The target is the desulfoferrodoxin ferrous iron-binding domain-containing protein from Desulfovibrionaceae.

Target sequence: MNSRRKFMAMSAAAAAATFMPIASASASKGESSKYPQNVIFTQKYPGVWEGKAASHLPQVEVKNDTVTIRTMHPMTEKHYIVRHTLIDEDGNVIGAKTFSNTDKKAVSRFKIPAGNDEDKFYATSFCNKHDFWVAKVKL

Starting binder sequence: MSEEIKKVLERVKKGELSDPSGLDLKEKETYYPMDKDGNLYIYSKKTGKLLDVIPEEKLEKLIIKFKQ

Computed backbone of the complex, before any changes:
């Protein structure tokens, strides 16, 4: 009953190792690359999810100071996009939307703060079956 | 179905965690539902035990830390 703290004592590094079941060529030599292997996927490095980028990669539209994130994925009770985030270069979340499995579309909109001089951001999309997908956003 | 997985499914019914349908994916040895705040809970499929909780802020910083 009170073993919750024992389980939570495991480090995030151990959890990251648990995420990487297969030595994929996509980022294996690039563990120093931008993204942890088999946890975070991109168009260039889909890893174990080869062929799934079209339905999982966040598609980003920038108009004025508004960033729209779309994941072209069905939204069903058991298989859906759980969350979008917009992240700055330092890893700060500047926008986030958590979806329910009854939402009809995985679409979110975020406003870049006034006075911002950063031109690089990241959009993420988390699927409950197919993990995290990341796209770079340039304003 | 283990008692630990049943506890996870109860949290899903309560809306505390995303549906962990990854349970039936043979490519995975873990399943990891996410709560509404973006925190990731990592469970063993073999034992059903919670292995780790990754807070959202740590997860996002991991994404960015490797860009440089």
């Amino acid at each position: 009953m009170n073993s919750r703290r024992k389980f939570m004592a495991m480090s995030a590094a151990a959890a990251a190792a648990t995420f990487m079941p297969i030595a994929s060529a996509s980022a294996s030599k690039g563990e120093s690359s931008k993204y942890p292997q088999n946890v975070i996927f991109t168009q260039k490095y889909p890893g174990v999810w080869e062929g799934k980028a079209a339905s999982h990669l966040p598609q980003v539209e920038v108009k004025n100071d508004t960033v729209t994130i779309r994941t072209m994925h069905p939204m069903t009770e058991k298989h859906y996009i759980v969350r979008h985030t917009l992240i700055d270069e330092d890893g700060n979340v500047i926008g986030a939307k958590t979806f329910s499995n009854t939402d009809k579309k995985a679409v979110s909109r975020f406003k870049i703060p006034a006075g911002n001089d950063e031109d690089k951001f990241y959009a993420t999309s988390f699927c409950n079956k197919h993990d995290f997908w990341v796209a770079k956003v340039k304003l | 179905m283990s008692e630990e997985i049943k506890k996870v499914l109860e949290r899903v019914k309560k809306g505390e965690l995303s549906d962990p349908s990854g349970l039936d994916l043979k490519e995975k040895e873990t399943y990891y539902p996410m709560d509404k705040d973006g925190n990731l809970y990592i469970y063993s499929k073999k034992t059903g035990k919670l292995l780790d909780v990754i807070p959202e802020e740590k997860l996002e910083k991991l994404i960015i830390k490797f860009k440089q």

Every structure here is a computed model of target and binder, and every binding outcome is predicted from those models rather than measured.

## Candidate 1

What happens when the binder's loop residue Ser21 changes to Tyr?

Prediction: Predicted binding is reduced. Ser21 hydrogen-bonds to the backbone of target Lys78 and lies against Lys78 and Lys129. With Tyr, the binder has no reliable placement, possibly because the ring cannot fit where the small hydroxyl does. The starting binder remains the working design.

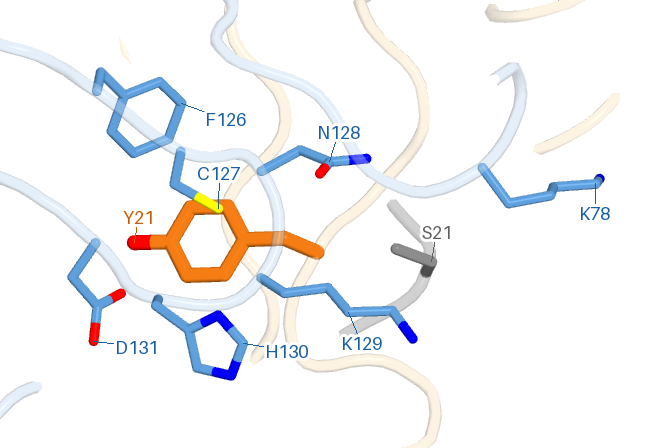
Ser21 to Tyr, overlaid on the earlier pose near target Lys78 and Lys129, with the old side chain gray, the new one orange and target residues blue. The close-ups each come from a single predicted structure, whose polar contacts are dashed; the description keeps to bonds found in a majority of the models.

## Candidate 2

How does Phe66 to Glu, in the binder's second helix, fare?

Prediction: Modelled binding is essentially unchanged, and the mutation is not kept. Phe66 rests on target Lys34 and Pro36, whereas Glu finds no lasting partner. The pose shifts, bringing binder Glu56 against target Val93 and binder Ile63 against target Phe132, which may compensate.

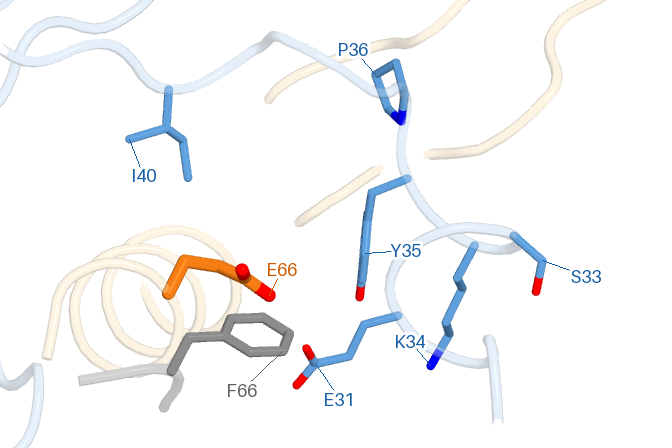
Phe66 to Glu, with target Lys34, Tyr35 and Pro36.

## Candidate 3

What does Lys49 to Met do in a binder loop?

Prediction: It leaves predicted binding about the same, so Lys49 stays. Neither side chain steadily touches the target. New contacts from binder Leu62 to target Tyr35 and from binder Ile63 to target Phe132 bring no clear benefit.

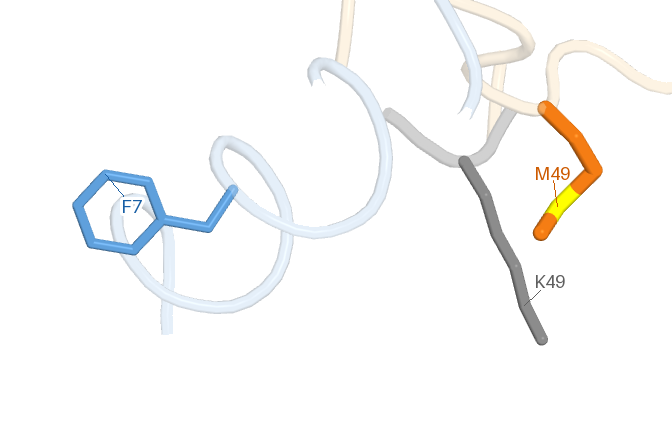
Lys49 to Met, with target Phe7.

## Candidate 4

What if two binder loop mutations, Ser18 to Met and Asp37 to Met, come together?

Prediction: The pair is inferior by the score and is dropped. Ser18 sits against target Val82, while Asp37 only grazes target Arg83. The mutant cannot be placed with confidence, and the effects of the two mutations cannot be separated.

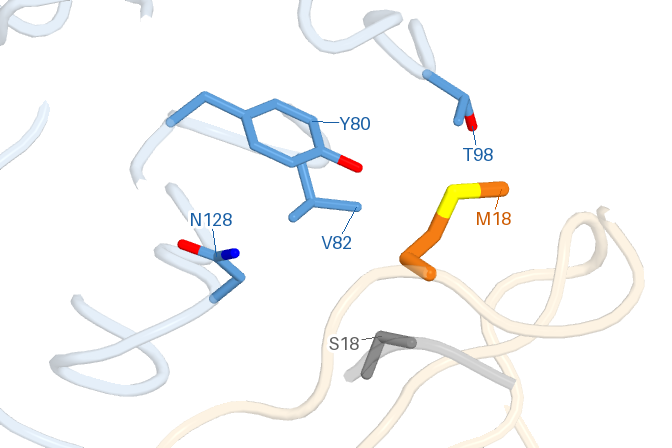
Ser18 to Met, with target Tyr80, Val82, Thr98 and Asn128.

## Candidate 5

How does the same binder loop take Ser18 to Glu alone?

Prediction: Computed binding is reduced, and Ser18 stays. Its contact with target Val82 gives way to an uncertain pose. A long, charged side chain may suit this nonpolar neighbour poorly, and limited room would fit both the Glu and Met results.

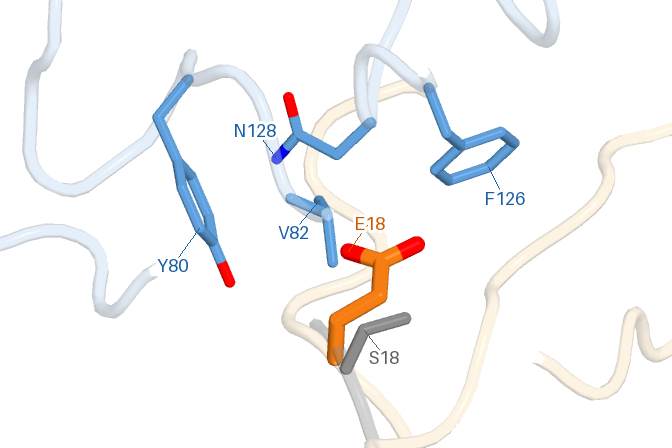
Ser18 to Glu, with target Tyr80, Val82, Phe126 and Asn128.

## Candidate 6

What follows from Lys36 to Tyr, in the loop after the binder's first strand?

Prediction: This candidate is inferior by the score and is set aside. Lys36 makes backbone hydrogen bonds with target Arg83 and Thr98, while the Tyr variant has no dependable pose. Backbone bonds do not require Lys, so the contacts leave the loss unexplained.

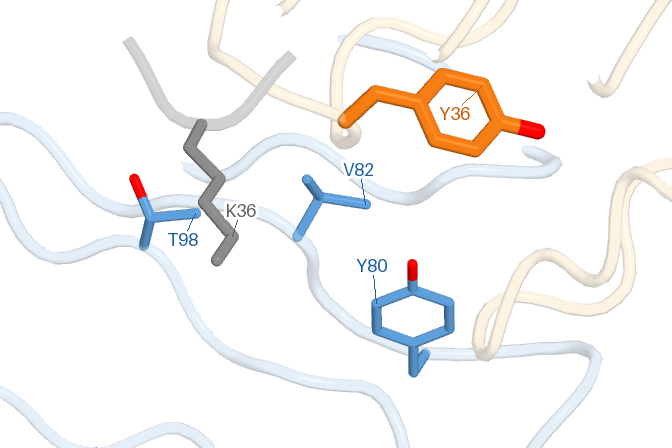
Lys36 to Tyr, overlaid on the earlier pose near target Tyr80, Val82 and Thr98.

## Candidate 7

What is the effect of Met34 to Thr in the binder's first strand?

Prediction: Predicted binding is greatly reduced, so Met34 stays. It lies across target Val82, Arg83, Phe126 and Phe132, and with Thr no convincing complex emerges. A short, branched, polar side chain probably cannot cover this largely hydrophobic patch as flexible Met does.

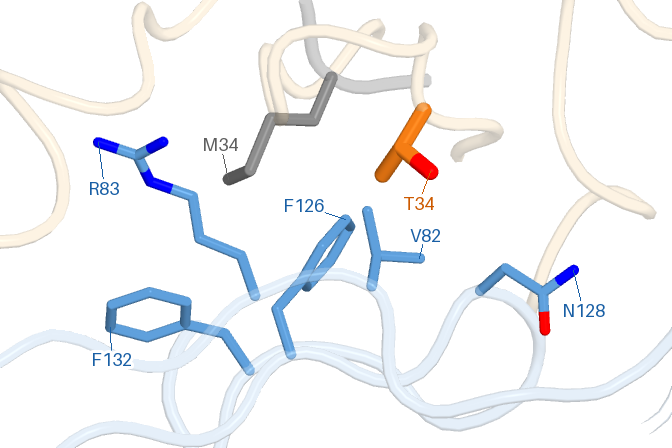
Met34 to Thr, with target Val82, Arg83, Phe126 and Phe132.

## Candidate 8

And Leu40 to Val, in the binder's second strand?

Prediction: Modelled binding is reduced, and Leu40 is retained. Leu reaches target Phe126 and Phe132, whereas Val leaves the binder's placement uncertain. Val is also hydrophobic but shorter, suggesting that reach matters at these rings.

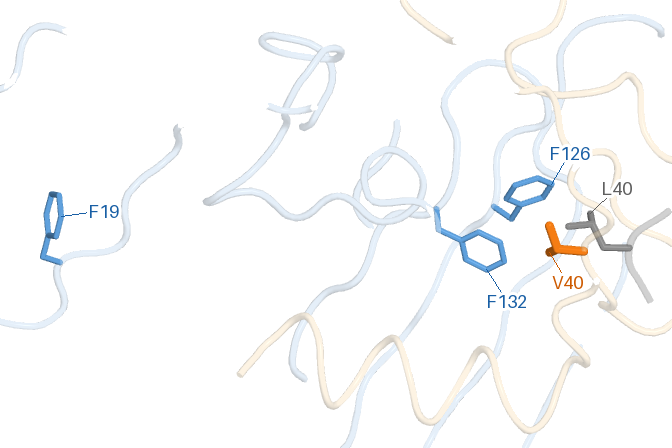
Leu40 to Val, with target Phe19, Phe126 and Phe132.

## Candidate 9

What comes of pairing Tyr32 to His, in the binder's first strand, with Glu60 to Ala, in its second helix?

Prediction: Predicted binding is greatly improved, and both mutations enter the working design. His32 keeps the hydrogen bond to target Asp131 but gives up Tyr's packing against Phe19, Phe126 and Asp131. Glu60 touches target Ile87 and Val93, while Ala touches Ile87 and Gly91.

In the shifted pose, binder Glu56, Lys61 and Ile63 gain contacts with target Val93, Gly91 and Tyr122, respectively. Binder Asp19 loses its backbone bond to target Tyr80, and binder Met34 leaves target Val82. Small, uncharged Ala may let the helix settle on a nonpolar surface, but neither mutation can be credited alone.

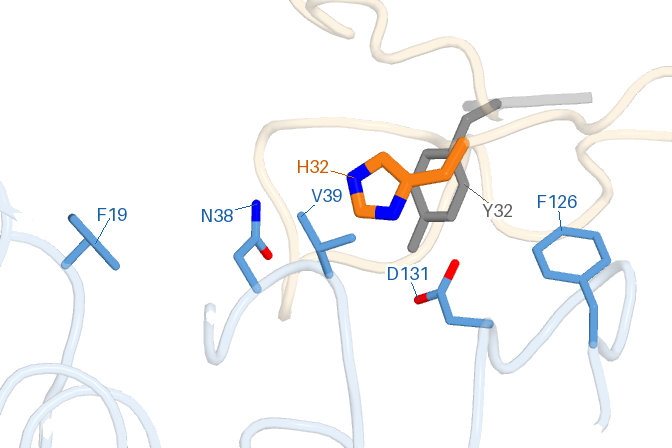
Tyr32 to His, with target Phe19, Phe126 and Asp131.

## Candidate 10

How does the new working design respond to Phe66 to Gln?

Prediction: Computed binding is about unchanged, and Phe66 stays. In this design Phe has no stable target contact. Gln meets target Tyr35 as the pose moves, but that contact appears to add little.

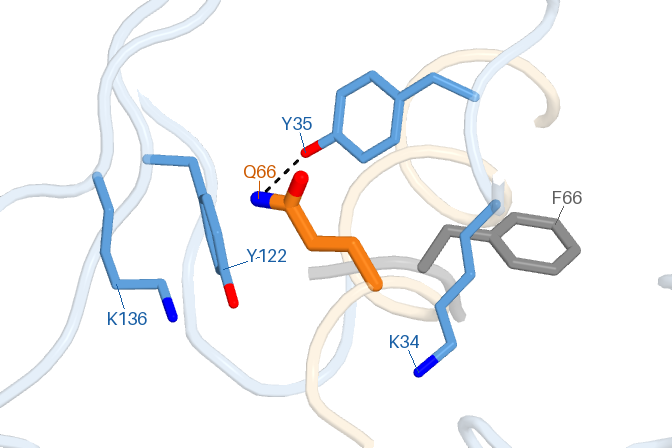
Phe66 to Gln, with the old binder overlaid on the new pose near target Lys34 and Tyr35.

## Candidate 11

What about Leu62 to Tyr, also in the binder's second helix?

Prediction: The candidate is superior by the score and becomes the working design. Leu only brushes target Ile40, while Tyr rests against target Tyr35, plausibly because its ring offers more reach and surface. The pose also adjusts, so that binder Leu25 meets target Val48, binder His32 meets target Val39, and binder Asp37 gains a backbone hydrogen bond with target Arg83.

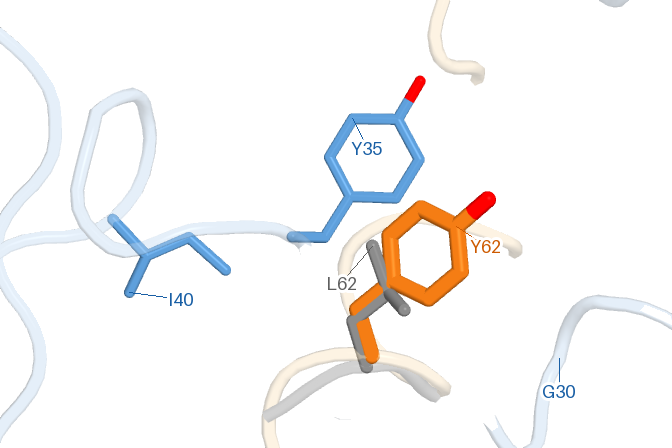
Leu62 to Tyr, with the old binder overlaid on the new pose near target Tyr35 and Ile40.

## Candidate 12

What does Asp52 to Ala do in the binder's third strand?

Prediction: It reduces predicted binding and is not kept. Asp52 hydrogen-bonds to target Tyr35, whereas Ala makes no lasting contact. Losing that bond may contribute, although the pose also shifts, separating binder His32, Asp37 and Ile54 from target Val39, Arg83 and Tyr35, respectively.

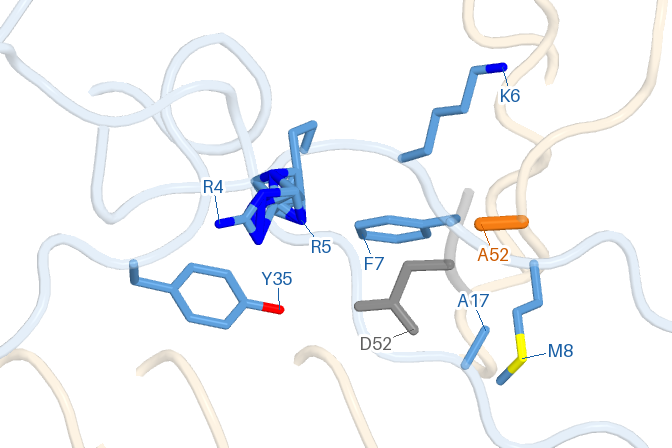
Asp52 to Ala, with target residues including Arg4, Ala17 and Tyr35.

## Candidate 13

How does Lys65 to Tyr fare in the binder's second helix?

Prediction: It is inferior by the score, so Lys65 stays. Neither residue holds a target contact, leaving no direct explanation. In the altered pose, binder Leu25 and Lys28 leave target Val48 and binder Phe66 leaves target Ile40, while binder Glu27 gains target Trp49.

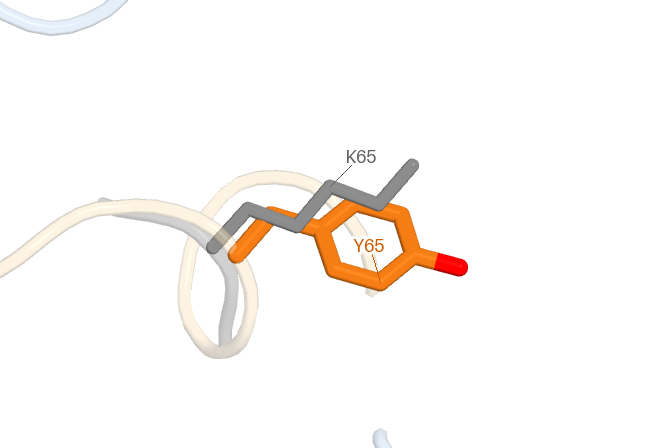
Lys65 to Tyr, with the old binder overlaid on the new pose and no target residue near enough to draw.

## Candidate 14

What happens with Pro33 to Val in the binder's first strand?

Prediction: Modelled binding is improved, and Val33 joins the working design. Both residues only skim target Phe126, so the benefit may lie in the backbone, since Val suits a strand better than Pro. As the pose shifts, binder Asp19 regains its backbone bond to target Tyr80, and binder Ser21 bonds to the backbone of target Lys78 and touches Lys129. Binder Leu25, His32 and Phe66 lose target Val48, Val39 and Ile40, respectively.

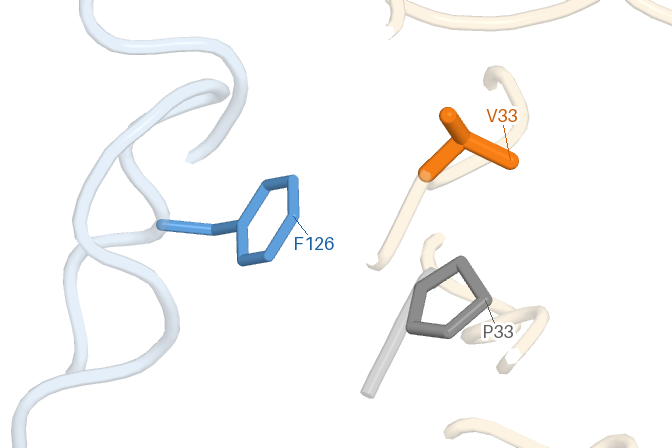
Pro33 to Val, with target Phe126.

## Candidate 15

What if Lys28 to Met, in a binder loop, accompanies Asp52 to Ser in the third strand?

Prediction: Predicted binding is sharply reduced, and neither is kept. Lys28 forms a salt bridge with target Asp131 and lies along Asn38, Val48 and Trp49, while Met merely grazes Asn38. Neither Asp52 nor Ser has a steady contact here. Binder Asp19 and Ser21 also lose their hydrogen bonds to the target. The missing positive charge is a plausible cause, but it is not tested alone.

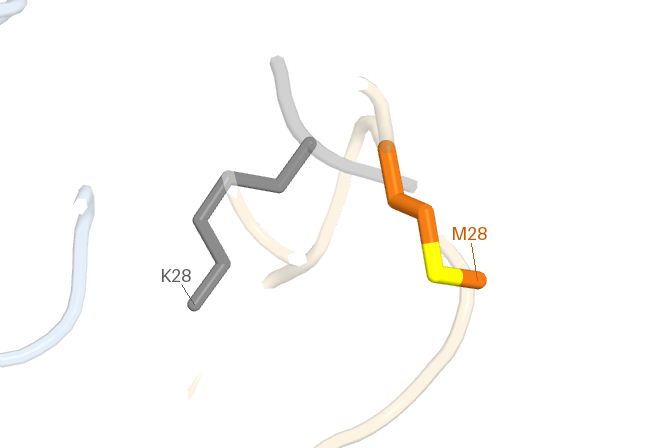
Lys28 to Met, with the old binder overlaid on the new pose and no target residue within drawing range.

## Candidate 16

What is the effect of Glu56 to Tyr in the binder's second helix?

Prediction: Computed binding is reduced, so Glu56 stays. Tyr keeps the contact with target Val93 and adds Ile87, but gives up the salt bridge to Arg83. Binder Leu59 also leaves target Phe132. The added packing apparently cannot make up for these losses.

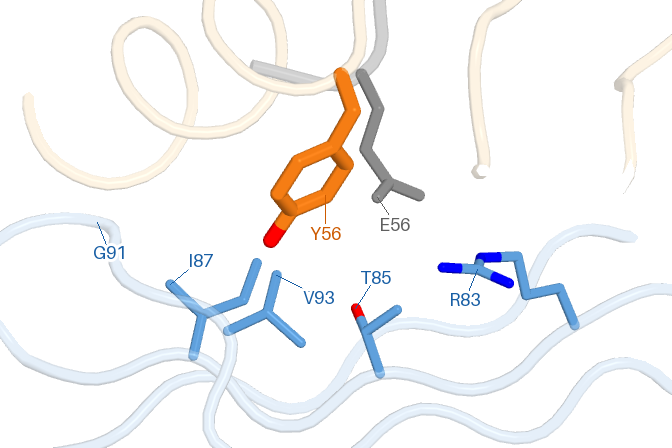
Glu56 to Tyr, with target Arg83, Ile87 and Val93.

## Candidate 17

How do Ile42 to Tyr, in the binder's second strand, and Ile63 to Leu, in its second helix, fare together?

Prediction: The pair is far inferior by the score and is dropped. Position 42 hardly reaches target Val39 with either residue. Leu63 keeps Ile's contacts with target Tyr122 and Val134 but trades Phe132 for Ile87. These modest changes do not readily explain so large a loss, and either mutation could be responsible.

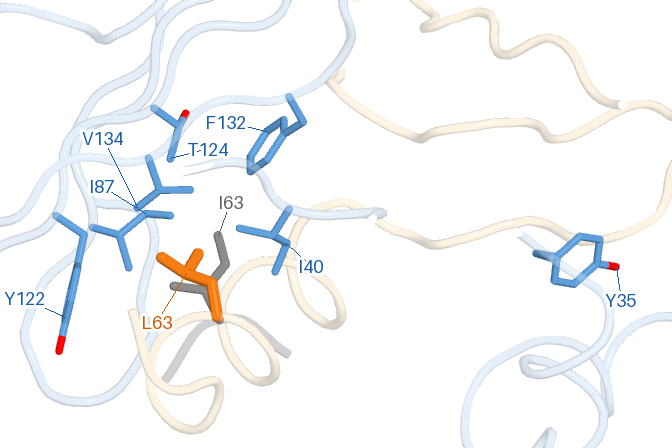
Ile63 to Leu, with target Ile87, Tyr122, Phe132 and Val134.

## Which design ranks highest?

Candidate 14, carrying Tyr32 to His, Pro33 to Val, Glu60 to Ala and Leu62 to Tyr, is the best overall. Its predicted binding is greatly improved over the start, and its interface is modelled with confidence.

Final sequence: MSEEIKKVLERVKKGELSDPSGLDLKEKETYHVMDKDGNLYIYSKKTGKLLDVIPEEKLAKYIIKFKQ

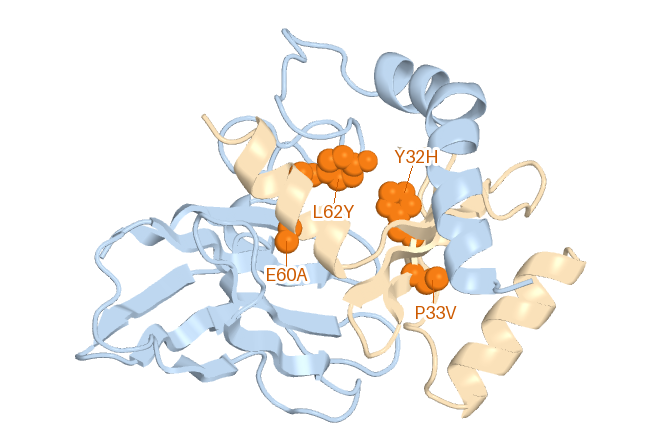
The whole final complex, with the target pale blue, the binder pale orange and side chains that differ from the start as orange spheres.

## What does this target want from a binder?

The predictions favor hydrophobic side chains long enough to cover target Phe126 and Phe132. Binder Met34, Leu40, Leu59 and Ile63 share this job, and shortening 34 or 40 is unfavorable.

Around that patch, the favored design matches charges and hydrogen bonds. Binder Lys28 and His32 engage target Asp131, and binder Glu56 pairs with target Arg83. Small serines at binder positions 18 and 21 flank Asp19 and its backbone bonds to target Tyr80 and Asn128.

The predictions also favor strand-friendly Val at binder position 33, aromatic Tyr62 near target Tyr35 and Pro36, and small Ala60 against target Ile87, the last tested only together with His32. Binder positions 49 and 66 tolerate the mutations tried. The models argue against enlarging the two serines, removing the salt bridges, replacing Asp52 with Ala, or placing Tyr at binder position 36 or 65.